Fitting a helical minibinder to a molybdopterin-dependent oxidoreductase

A surface that mixes aromatic rings with acidic groups poses a double problem: a binder must cover the rings without leaving nearby polar atoms stripped of both water and partners. The site on this molybdopterin-dependent oxidoreductase from Burkholderia was of that kind, with tyrosines, tryptophans and aspartates alongside a nonpolar helical patch. All structures and outcomes described here were computed, and none was measured in a laboratory.

Target sequence: MKSAFVVMAMWSMAWCNSGYCYNLTISGDISNFTDPEAKEYVFTEADLMRLPVRTIRTSTAWTPVSLFEGVSVLDILKKVGGKGKYITAYTLDDYYGDIPISDFEKYGAILAYKMNGKYLSIENFGPFFIVYPRDTGGGELSGPLYSTRFIWQIYKIIVK

Starting binder, 63 residues: QRYRRLIQRFYPAFEEFLKEDENGKLYLDEDEFFAFVEDFDDPELAKQFEKALEYFLEILEEQ

Here is the predicted structure of the unmutated complex.
């Protein structure tokens, strides 16, 4: 029953009017909640579209040069009242990775939901993909450390 | 396939530390890897990088 509820919640995200319907759940060290009992803030697609659009044109280890569109994690943190030094991004294949919040200030990395004008599908890096400006940044963004921070198939973020 | 997706996720980060034996099996060049991680300034980030490697090595051993 609990697993069925989680599956149903992710399934319902695919049934919105715009054809893009993935919610983003934020929890952890935050002070604003849409669900105070769960201590979560859930961004709907509409909520995400109200945040400033950010773009990065870059290649990744898995894609040729592409135009990525999304939002800044800093704008998400401002909305949810986030306090902390790191985010943990949870992915659909049960991996989770940590990213220092300072990276979003230093490099302007984004949480992408589109690539080349198309919403990211679950089978293709979606719903959310953290992207750094790899091709125009210092050589470090192509190195082993930062390669682990291009985290794709994100559905949940925890502030810590 | 979850196994193949996880290899795809981590291979670009770790490929420079990998060697291939005569049968095509991948293994870690431990000397190169440990030399690289010794240069990390932030020990928390070093721990996180090593966690990702442990995950990747478990996947490789399952073949």
């Amino acid at each position: 029953m609990k697993s069925a509820f989680v599956v149903m919640a992710m399934w319902s995200m695919a049934w919105c009017n715009s054809g893009y319907c993935y919610n983003l759940t934020i929890s952890g060290d935050i002070s604003n909640f849409t669900d105070p009992e769960a201590k979560e803030y859930v961004f709907t697609e509409a909520d995400l579209m109200r945040l400033p659009v950010r773009t990065i044109r870059t290649s990744t280890a898995w894609t040729p040069v592409s135009l990525f569109e999304g939002v800044s994690v800093l704008d998400i943190l401002k909305k949810v009242g986030g306090k902390g030094k790191y985010i943990t991004a949870y992915t659909l294949d049960d991996y989770y990775g940590d990213i220092p919040i300072s990276d979003f200030e230093k490099y302007g990395a984004i949480l992408a939901y589109k690539m080349n004008g198309k919403y990211l599908s679950i089978e293709n890096f979606g719903p959310f993909f953290i992207v750094y400006p790899r091709d125009t940044g210092g050589g470090e963004l192509s190195g082993p450390l930062y390669s682990t921070r291009f985290i794709w198939q994100i559905y949940k973020i925890i502030v810590k | 396939q979850r196994y193949r997706r996880l290899i795809q996720r981590f291979y670009p980060a770790f490929e420079e530390f990998l060697k291939e034996d005569e049968n095509g099996k991948l293994y870690l060049d431990e000397d190169e890897f440990f030399a690289f991680v010794e240069d990390f300034d932030d020990p928390e980030l070093a721990k996180q990088f090593e966690k990702a490697l442990e995950y990747f090595l478990e996947i490789l051993e399952e073949q």

The binder's first helix initially lay against target Trp62, Asp93, Tyr95 and Trp152. Phenylalanines from all three binder helices gathered around target Pro144 and Leu145, and the third helix also reached target Tyr96 and Asp98. Each variant was made from the best design so far, the current lead, and compared with it.

The Gln48Lys variant was predicted to bind more tightly than the starting design. On the binder's third helix, Gln48 had rested against target Asp98, whereas lysine lay along target Tyr95 and Tyr96 and hydrogen-bonded to the Tyr96 backbone. A flexible hydrocarbon stem ending in a donor plausibly suited this combination of rings and exposed backbone. Other contacts shifted too: binder Leu6 moved from target Asp93 to Tyr95, and binder Gln8 reached target Trp152. This variant became the lead.

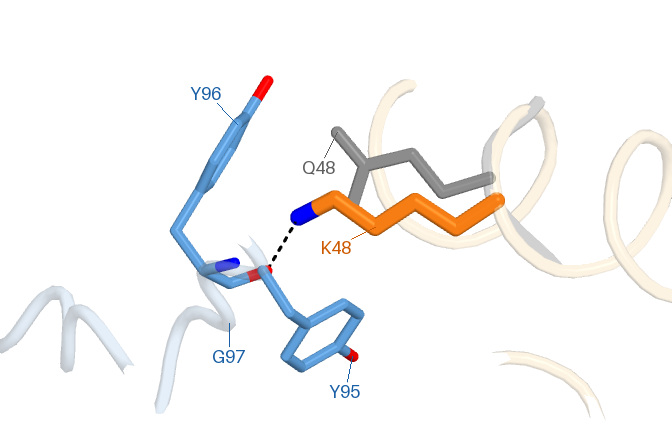
Gln48Lys near target Tyr95 and Tyr96, with the old binder laid onto the new pose; in the close-ups, old side chains are gray, new ones orange and target residues blue. In every panel, a dashed line is a polar contact in that particular model; the description keeps to bonds found in a majority of the models.

Ala35Ser/Asp42Asn rendered the binder less potent in the prediction. Position 35, on the second helix, had no steady target contact with either side chain. Asp42, in a binder loop, had been close to the like charge of target Asp98, and asparagine replaced that repulsion with a hydrogen bond. The exchange looked favorable, so the contacts did not explain the decline. Both substitutions were dropped.

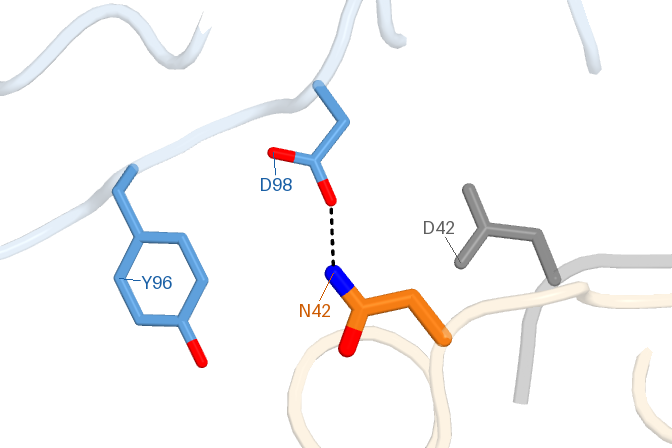
Asp42Asn beside target Tyr96 and Asp98.

Asp31Glu brought essentially no change in predicted binding. Neither acid made steady contact with the target from this position on the second helix, and the extra methylene preserved the charge. The lead kept aspartate.

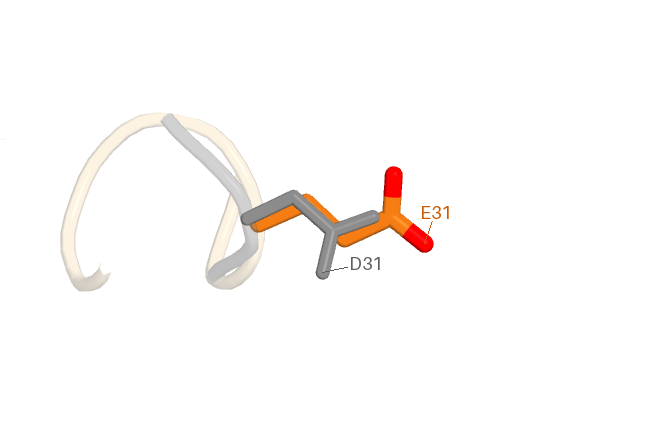
Asp31Glu, with no target residue near enough to be drawn.

After Phe34His/Ala46Ile/Phe49Leu, computed binding improved. Binder positions 34 and 46, on the second and third helices, had no lasting contact with the target before or after. Phe49 had touched target Thr148, a contact that the smaller leucine gave up, while binder Phe40 gained one with target Pro144. Repacking of the helices may have seated Phe40 better, but no single substitution could be credited. All three were carried forward.

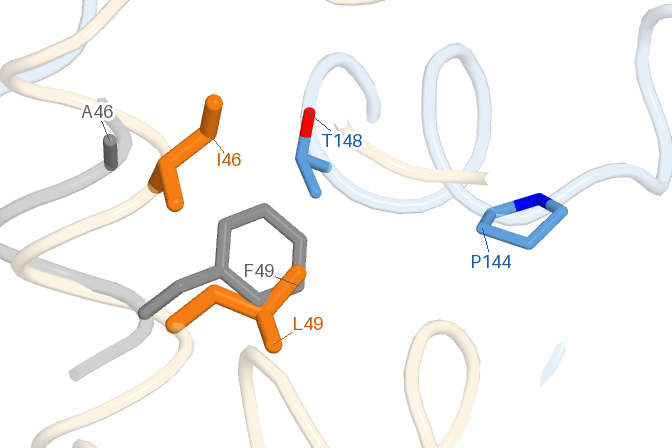
Phe49Leu and Ala46Ile, with target Pro144 and Thr148.

The model suggested that Glu44Asp left affinity about where it was. Glutamate, on the binder's third helix, had no steady partner on the target, and the shorter aspartate only grazed target Tyr96. So marginal a contact apparently counted for little, and the substitution was not kept.

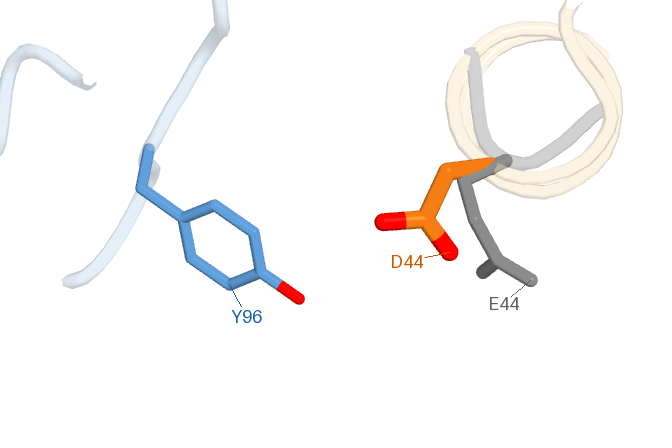
Glu44Asp near target Tyr96.

The Leu6Phe variant was predicted to bind far less tightly than the current lead. Leucine, on the first helix, had packed against target Tyr95; with phenylalanine, the binder could no longer be placed with confidence. Although two aromatic rings can pair well, the space beside this tyrosine may have been too confined for a larger, more rigid side chain. Leucine stayed.

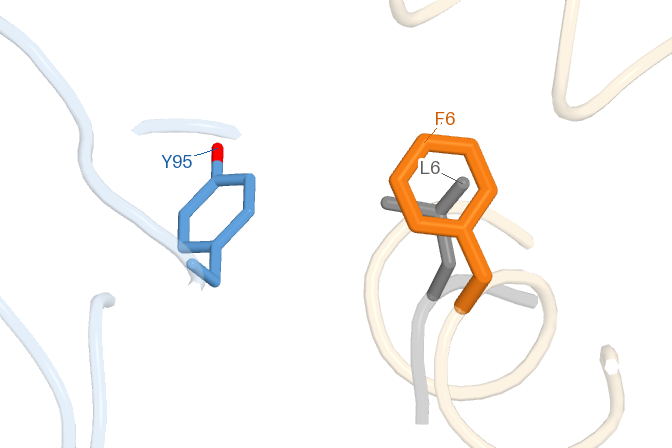
Leu6Phe beside target Tyr95.

Leu45Tyr lowered the binder's predicted potency. Leucine, on the third helix, had rested on target Thr148. Tyrosine instead packed against target Tyr95 and Tyr96 and formed hydrogen bonds with both, while binder Asp42 also bonded to Tyr96. However, binder Lys48 lost its hydrogen bond to the Tyr96 backbone, and binder Phe40 left target Pro144. The new ring seemed to have displaced interactions worth more than those it brought, and the lead was unchanged.

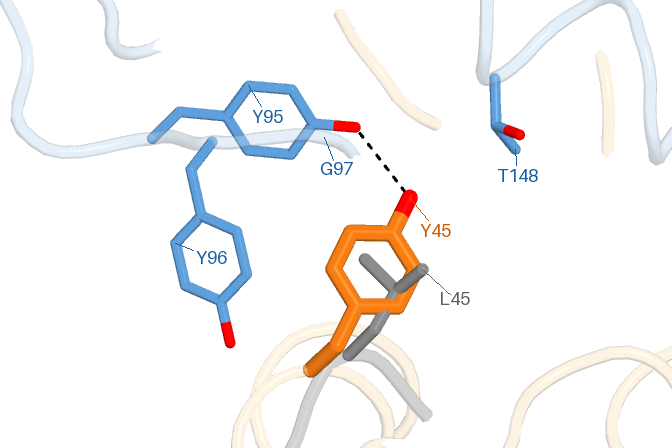
Leu45Tyr among target Tyr95, Tyr96 and Thr148, with the old binder laid onto the new pose.

Gln8Val/Arg9Met gave a much worse binder by prediction. On the first helix, Gln8 had made a backbone hydrogen bond with target Trp62 and leaned on target Trp152. Arg9 had packed against target Thr91, Tyr95 and Trp152, formed a salt bridge with Asp93, and hydrogen-bonded to Thr91 and the Trp152 backbone. The variant had no reliable docked arrangement and was discarded. Methionine could imitate arginine's stem but not its charged, hydrogen-donating head, a likely cause, although valine's poor fit to helices might also have contributed.

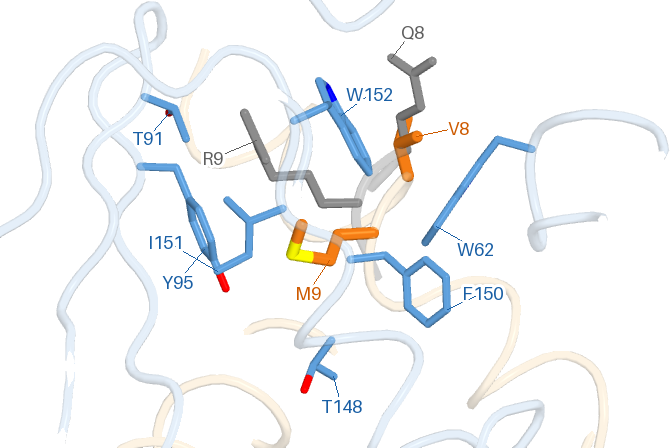
Arg9Met and Gln8Val among target Trp62, Thr91, Tyr95 and Trp152.

With Arg5His/Arg9Leu/Lys48Leu, modelled binding fell sharply. Binder Arg5 had lain against target Asp93 and Trp152 and hydrogen-bonded to the backbone of target Glu123. Its replacement was shorter and largely neutral, and neither leucine could reproduce the polar bonds of Arg9 or Lys48. No trustworthy pose emerged. Removing three positive charges from an acidic site was a plausible cause, but their individual shares were unknown. None of the changes was kept.

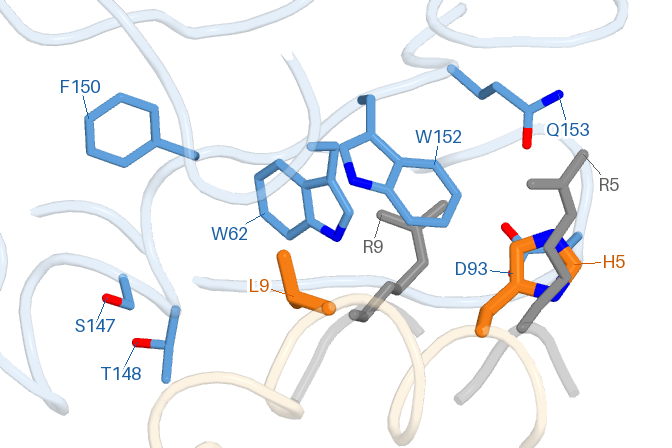
Arg9Leu and Arg5His near target Asp93, Trp152 and Gln153, with the variant laid onto the earlier design's pose.

According to the model, Phe36Tyr raised affinity for the target. Both rings packed against target Pro144 from the binder's second helix, and the added hydroxyl found no evident partner on the target. Some distance away, binder Arg5 gained a hydrogen bond to target Gln153. A small adjustment of the whole binder may have been responsible, since the local contact did not account for the gain. This variant became the lead.

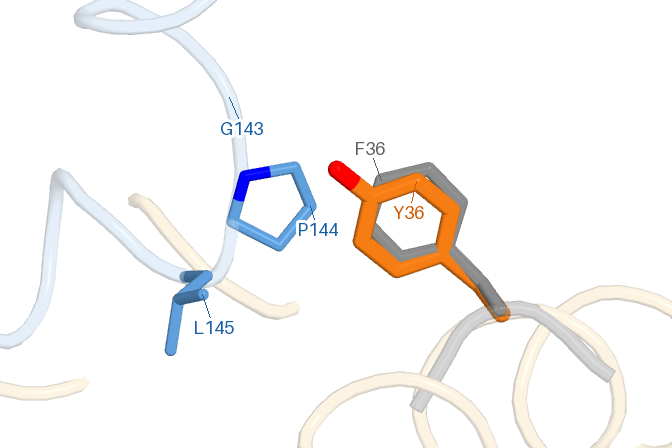
Phe36Tyr beside target Pro144 and Leu145.

The complex with Arg9Met/Phe40Tyr was expected to be much weaker than that with the current lead. Methionine again removed the polar bonds from binder position 9 to target Thr91, Asp93 and Trp152. Phe40, on the second helix, had covered target Pro144 and Leu145, where a hydroxyl might be costly to bury. The binder's placement became uncertain and the pair was rejected. The recurring loss of Arg9 made it the stronger suspect, leaving the effect of Tyr40 unresolved.

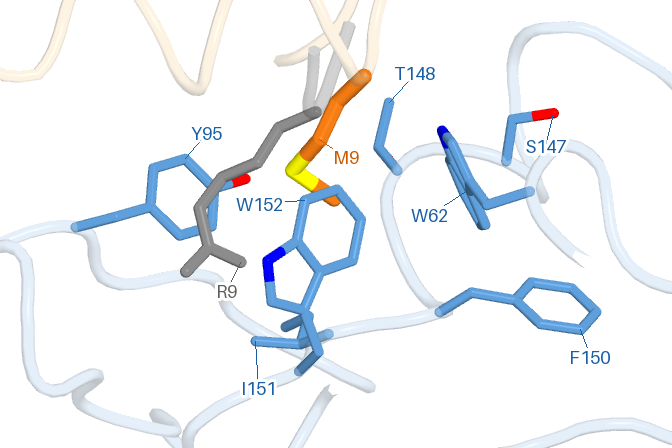
Arg9Met among target Tyr95, Thr148 and Trp152.

Phe10Leu left the binder's predicted potency about the same. From the first helix, leucine packed against target Tyr95 and Thr148 just as phenylalanine had. This suggested that the position needed nonpolar bulk with sufficient reach more than aromatic character. The lead retained phenylalanine.

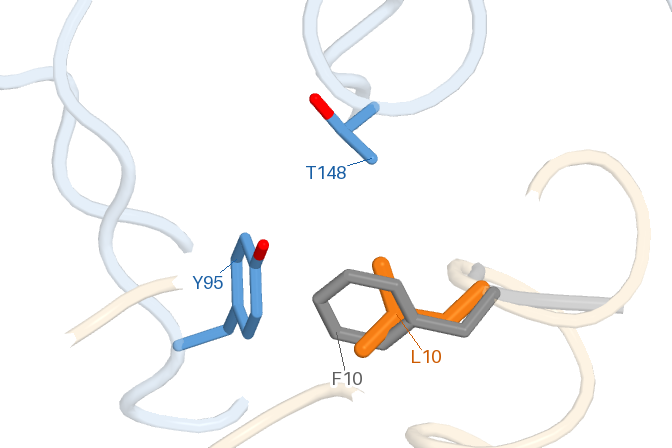
Phe10Leu beside target Tyr95 and Thr148.

Gln8Phe/Phe10Ile/Lys48Phe made a far poorer binder in the calculation. Binder Phe8 kept the backbone hydrogen bond with target Trp62 and packed against both that residue and Trp152. Ile10, which branches closer to the main chain than leucine, lost target Thr148 and only brushed Tyr95. Phe48 likewise skimmed Tyr95 and gave up lysine's packing and hydrogen bond at target Tyr96, while binder Phe40 lost target Pro144. The loosened hold around the tyrosines offered a likely explanation, without singling out one substitution. The variant was set aside.

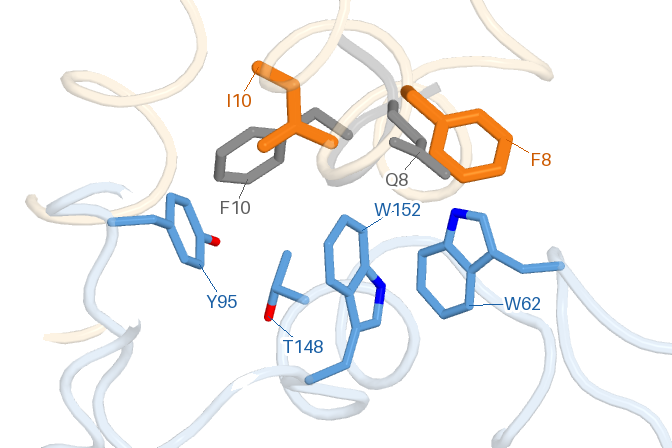
Gln8Phe and Phe10Ile, with target Trp62, Tyr95, Thr148 and Trp152.

Predicted binding after Ile59Val was effectively unchanged. Neither residue, near the end of the binder's third helix, steadily touched the target, and the loss of a methyl group appeared to be tolerated. Isoleucine was retained.

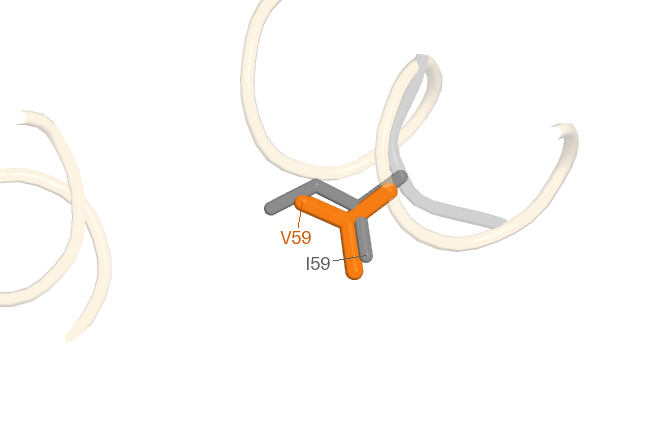
Ile59Val, with no target residue within drawing range.

The model indicated that Arg5Tyr/Arg9Tyr left affinity far lower than before. Binder Arg5 had contacted target Asp93 and hydrogen-bonded to Gln153, while Arg9 had held its network around target Thr91, Asp93 and Trp152. With the tyrosines, no binding geometry was convincing. Tyrosine can pack and donate a hydrogen bond, but it lacks arginine's charge and flexibility, which this site probably required. Both arginines stayed.

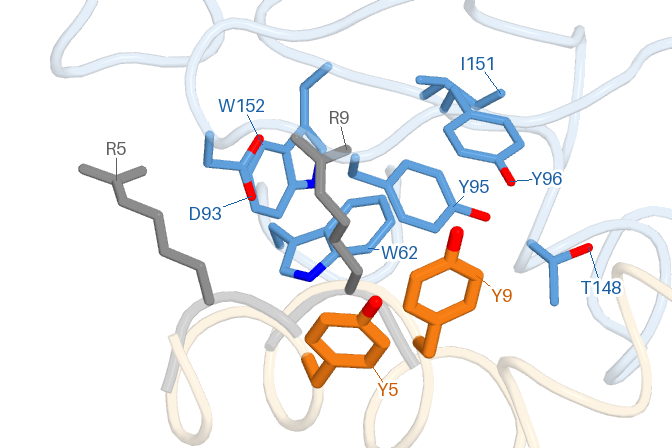
Arg9Tyr and Arg5Tyr near target Asp93, Tyr95 and Trp152, with the variant laid onto the earlier design's pose.

The Phe56Leu variant was computed to bind much less tightly than the current lead. Neither side chain at this third-helix position made steady contact with the target, and the only loss at the interface was the packing of binder Lys48 on target Tyr95. That hardly explained so large an effect. Phe56 may have supported the binder's own fold, and it was kept.

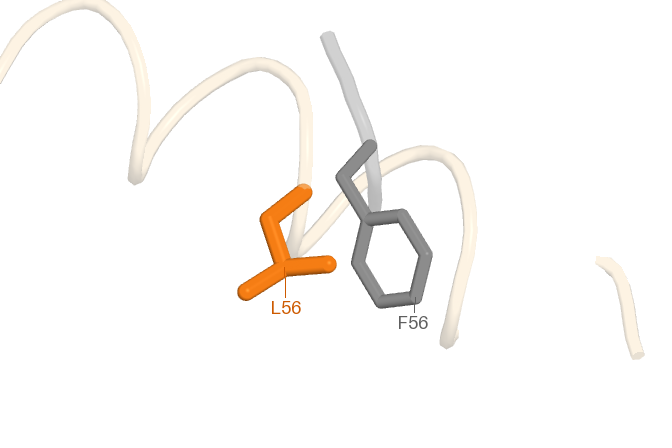
Phe56Leu, with no target residue close enough to be shown.

Leu26Ile/Tyr36Val made the binder more potent in the prediction. Position 26, on a binder strand, had no steady target contact in either form. Valine at position 36 still packed against target Pro144, so that contact needed neither a ring nor a hydroxyl. Binder Lys48 lost its packing on target Tyr95 but kept its hold on Tyr96. The contacts did not reveal the source of the gain, or which substitution supplied it. Both were carried forward.

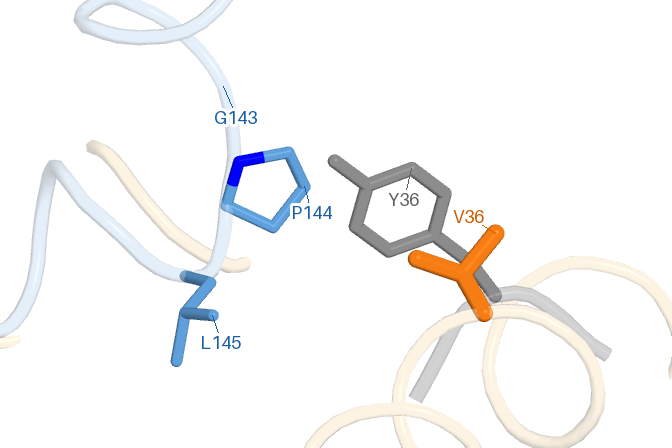
Tyr36Val beside target Pro144 and Leu145.

This last variant was the best overall, with a confidently modelled interface and predicted binding far better than at the start. Its net changes were Leu26Ile/Phe34His/Phe36Val/Ala46Ile/Gln48Lys/Phe49Leu.

Final binder: QRYRRLIQRFYPAFEEFLKEDENGKIYLDEDEFHAVVEDFDDPELIKKLEKALEYFLEILEEQ

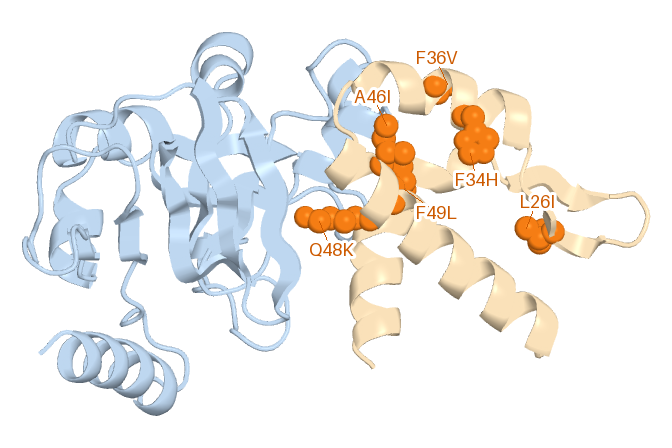
The final complex, with the target pale blue, the binder pale orange and the side chains that differ from the start shown as orange spheres.

The predictions favored a binder that met this target's rings and polar atoms with the same long, basic side chains. Arg9 appeared central, combining packing on target Tyr95 and Trp152 with polar bonds to Thr91, Asp93 and the Trp152 backbone. Every variant lacking it fared badly, although it was never replaced alone. Binder Arg5 ended against target Trp152, bonded to Gln153 and the Asn124 backbone, while Lys48, preferred to glutamine, engaged the target's Tyr96 ring and backbone.

Around these, the predictions favored nonpolar side chains of fitting size: leucine at binder position 6 against target Tyr95, phenylalanine or leucine at 10 against Tyr95 and Thr148, and leucine at 45 against Thr148. Binder Gln8 and Pro12 met target Trp62. Binder Ala13, Glu16, Phe17, Val36 and Phe40 surrounded target Pro144, with position 36 accepting either a ring or a small branched group. The changes to avoid, on these predictions, were aromatic replacements for Leu6 or Leu45, combinations that removed the basic side chains, and shrinking Phe56, which mattered despite having no steady contact with the target.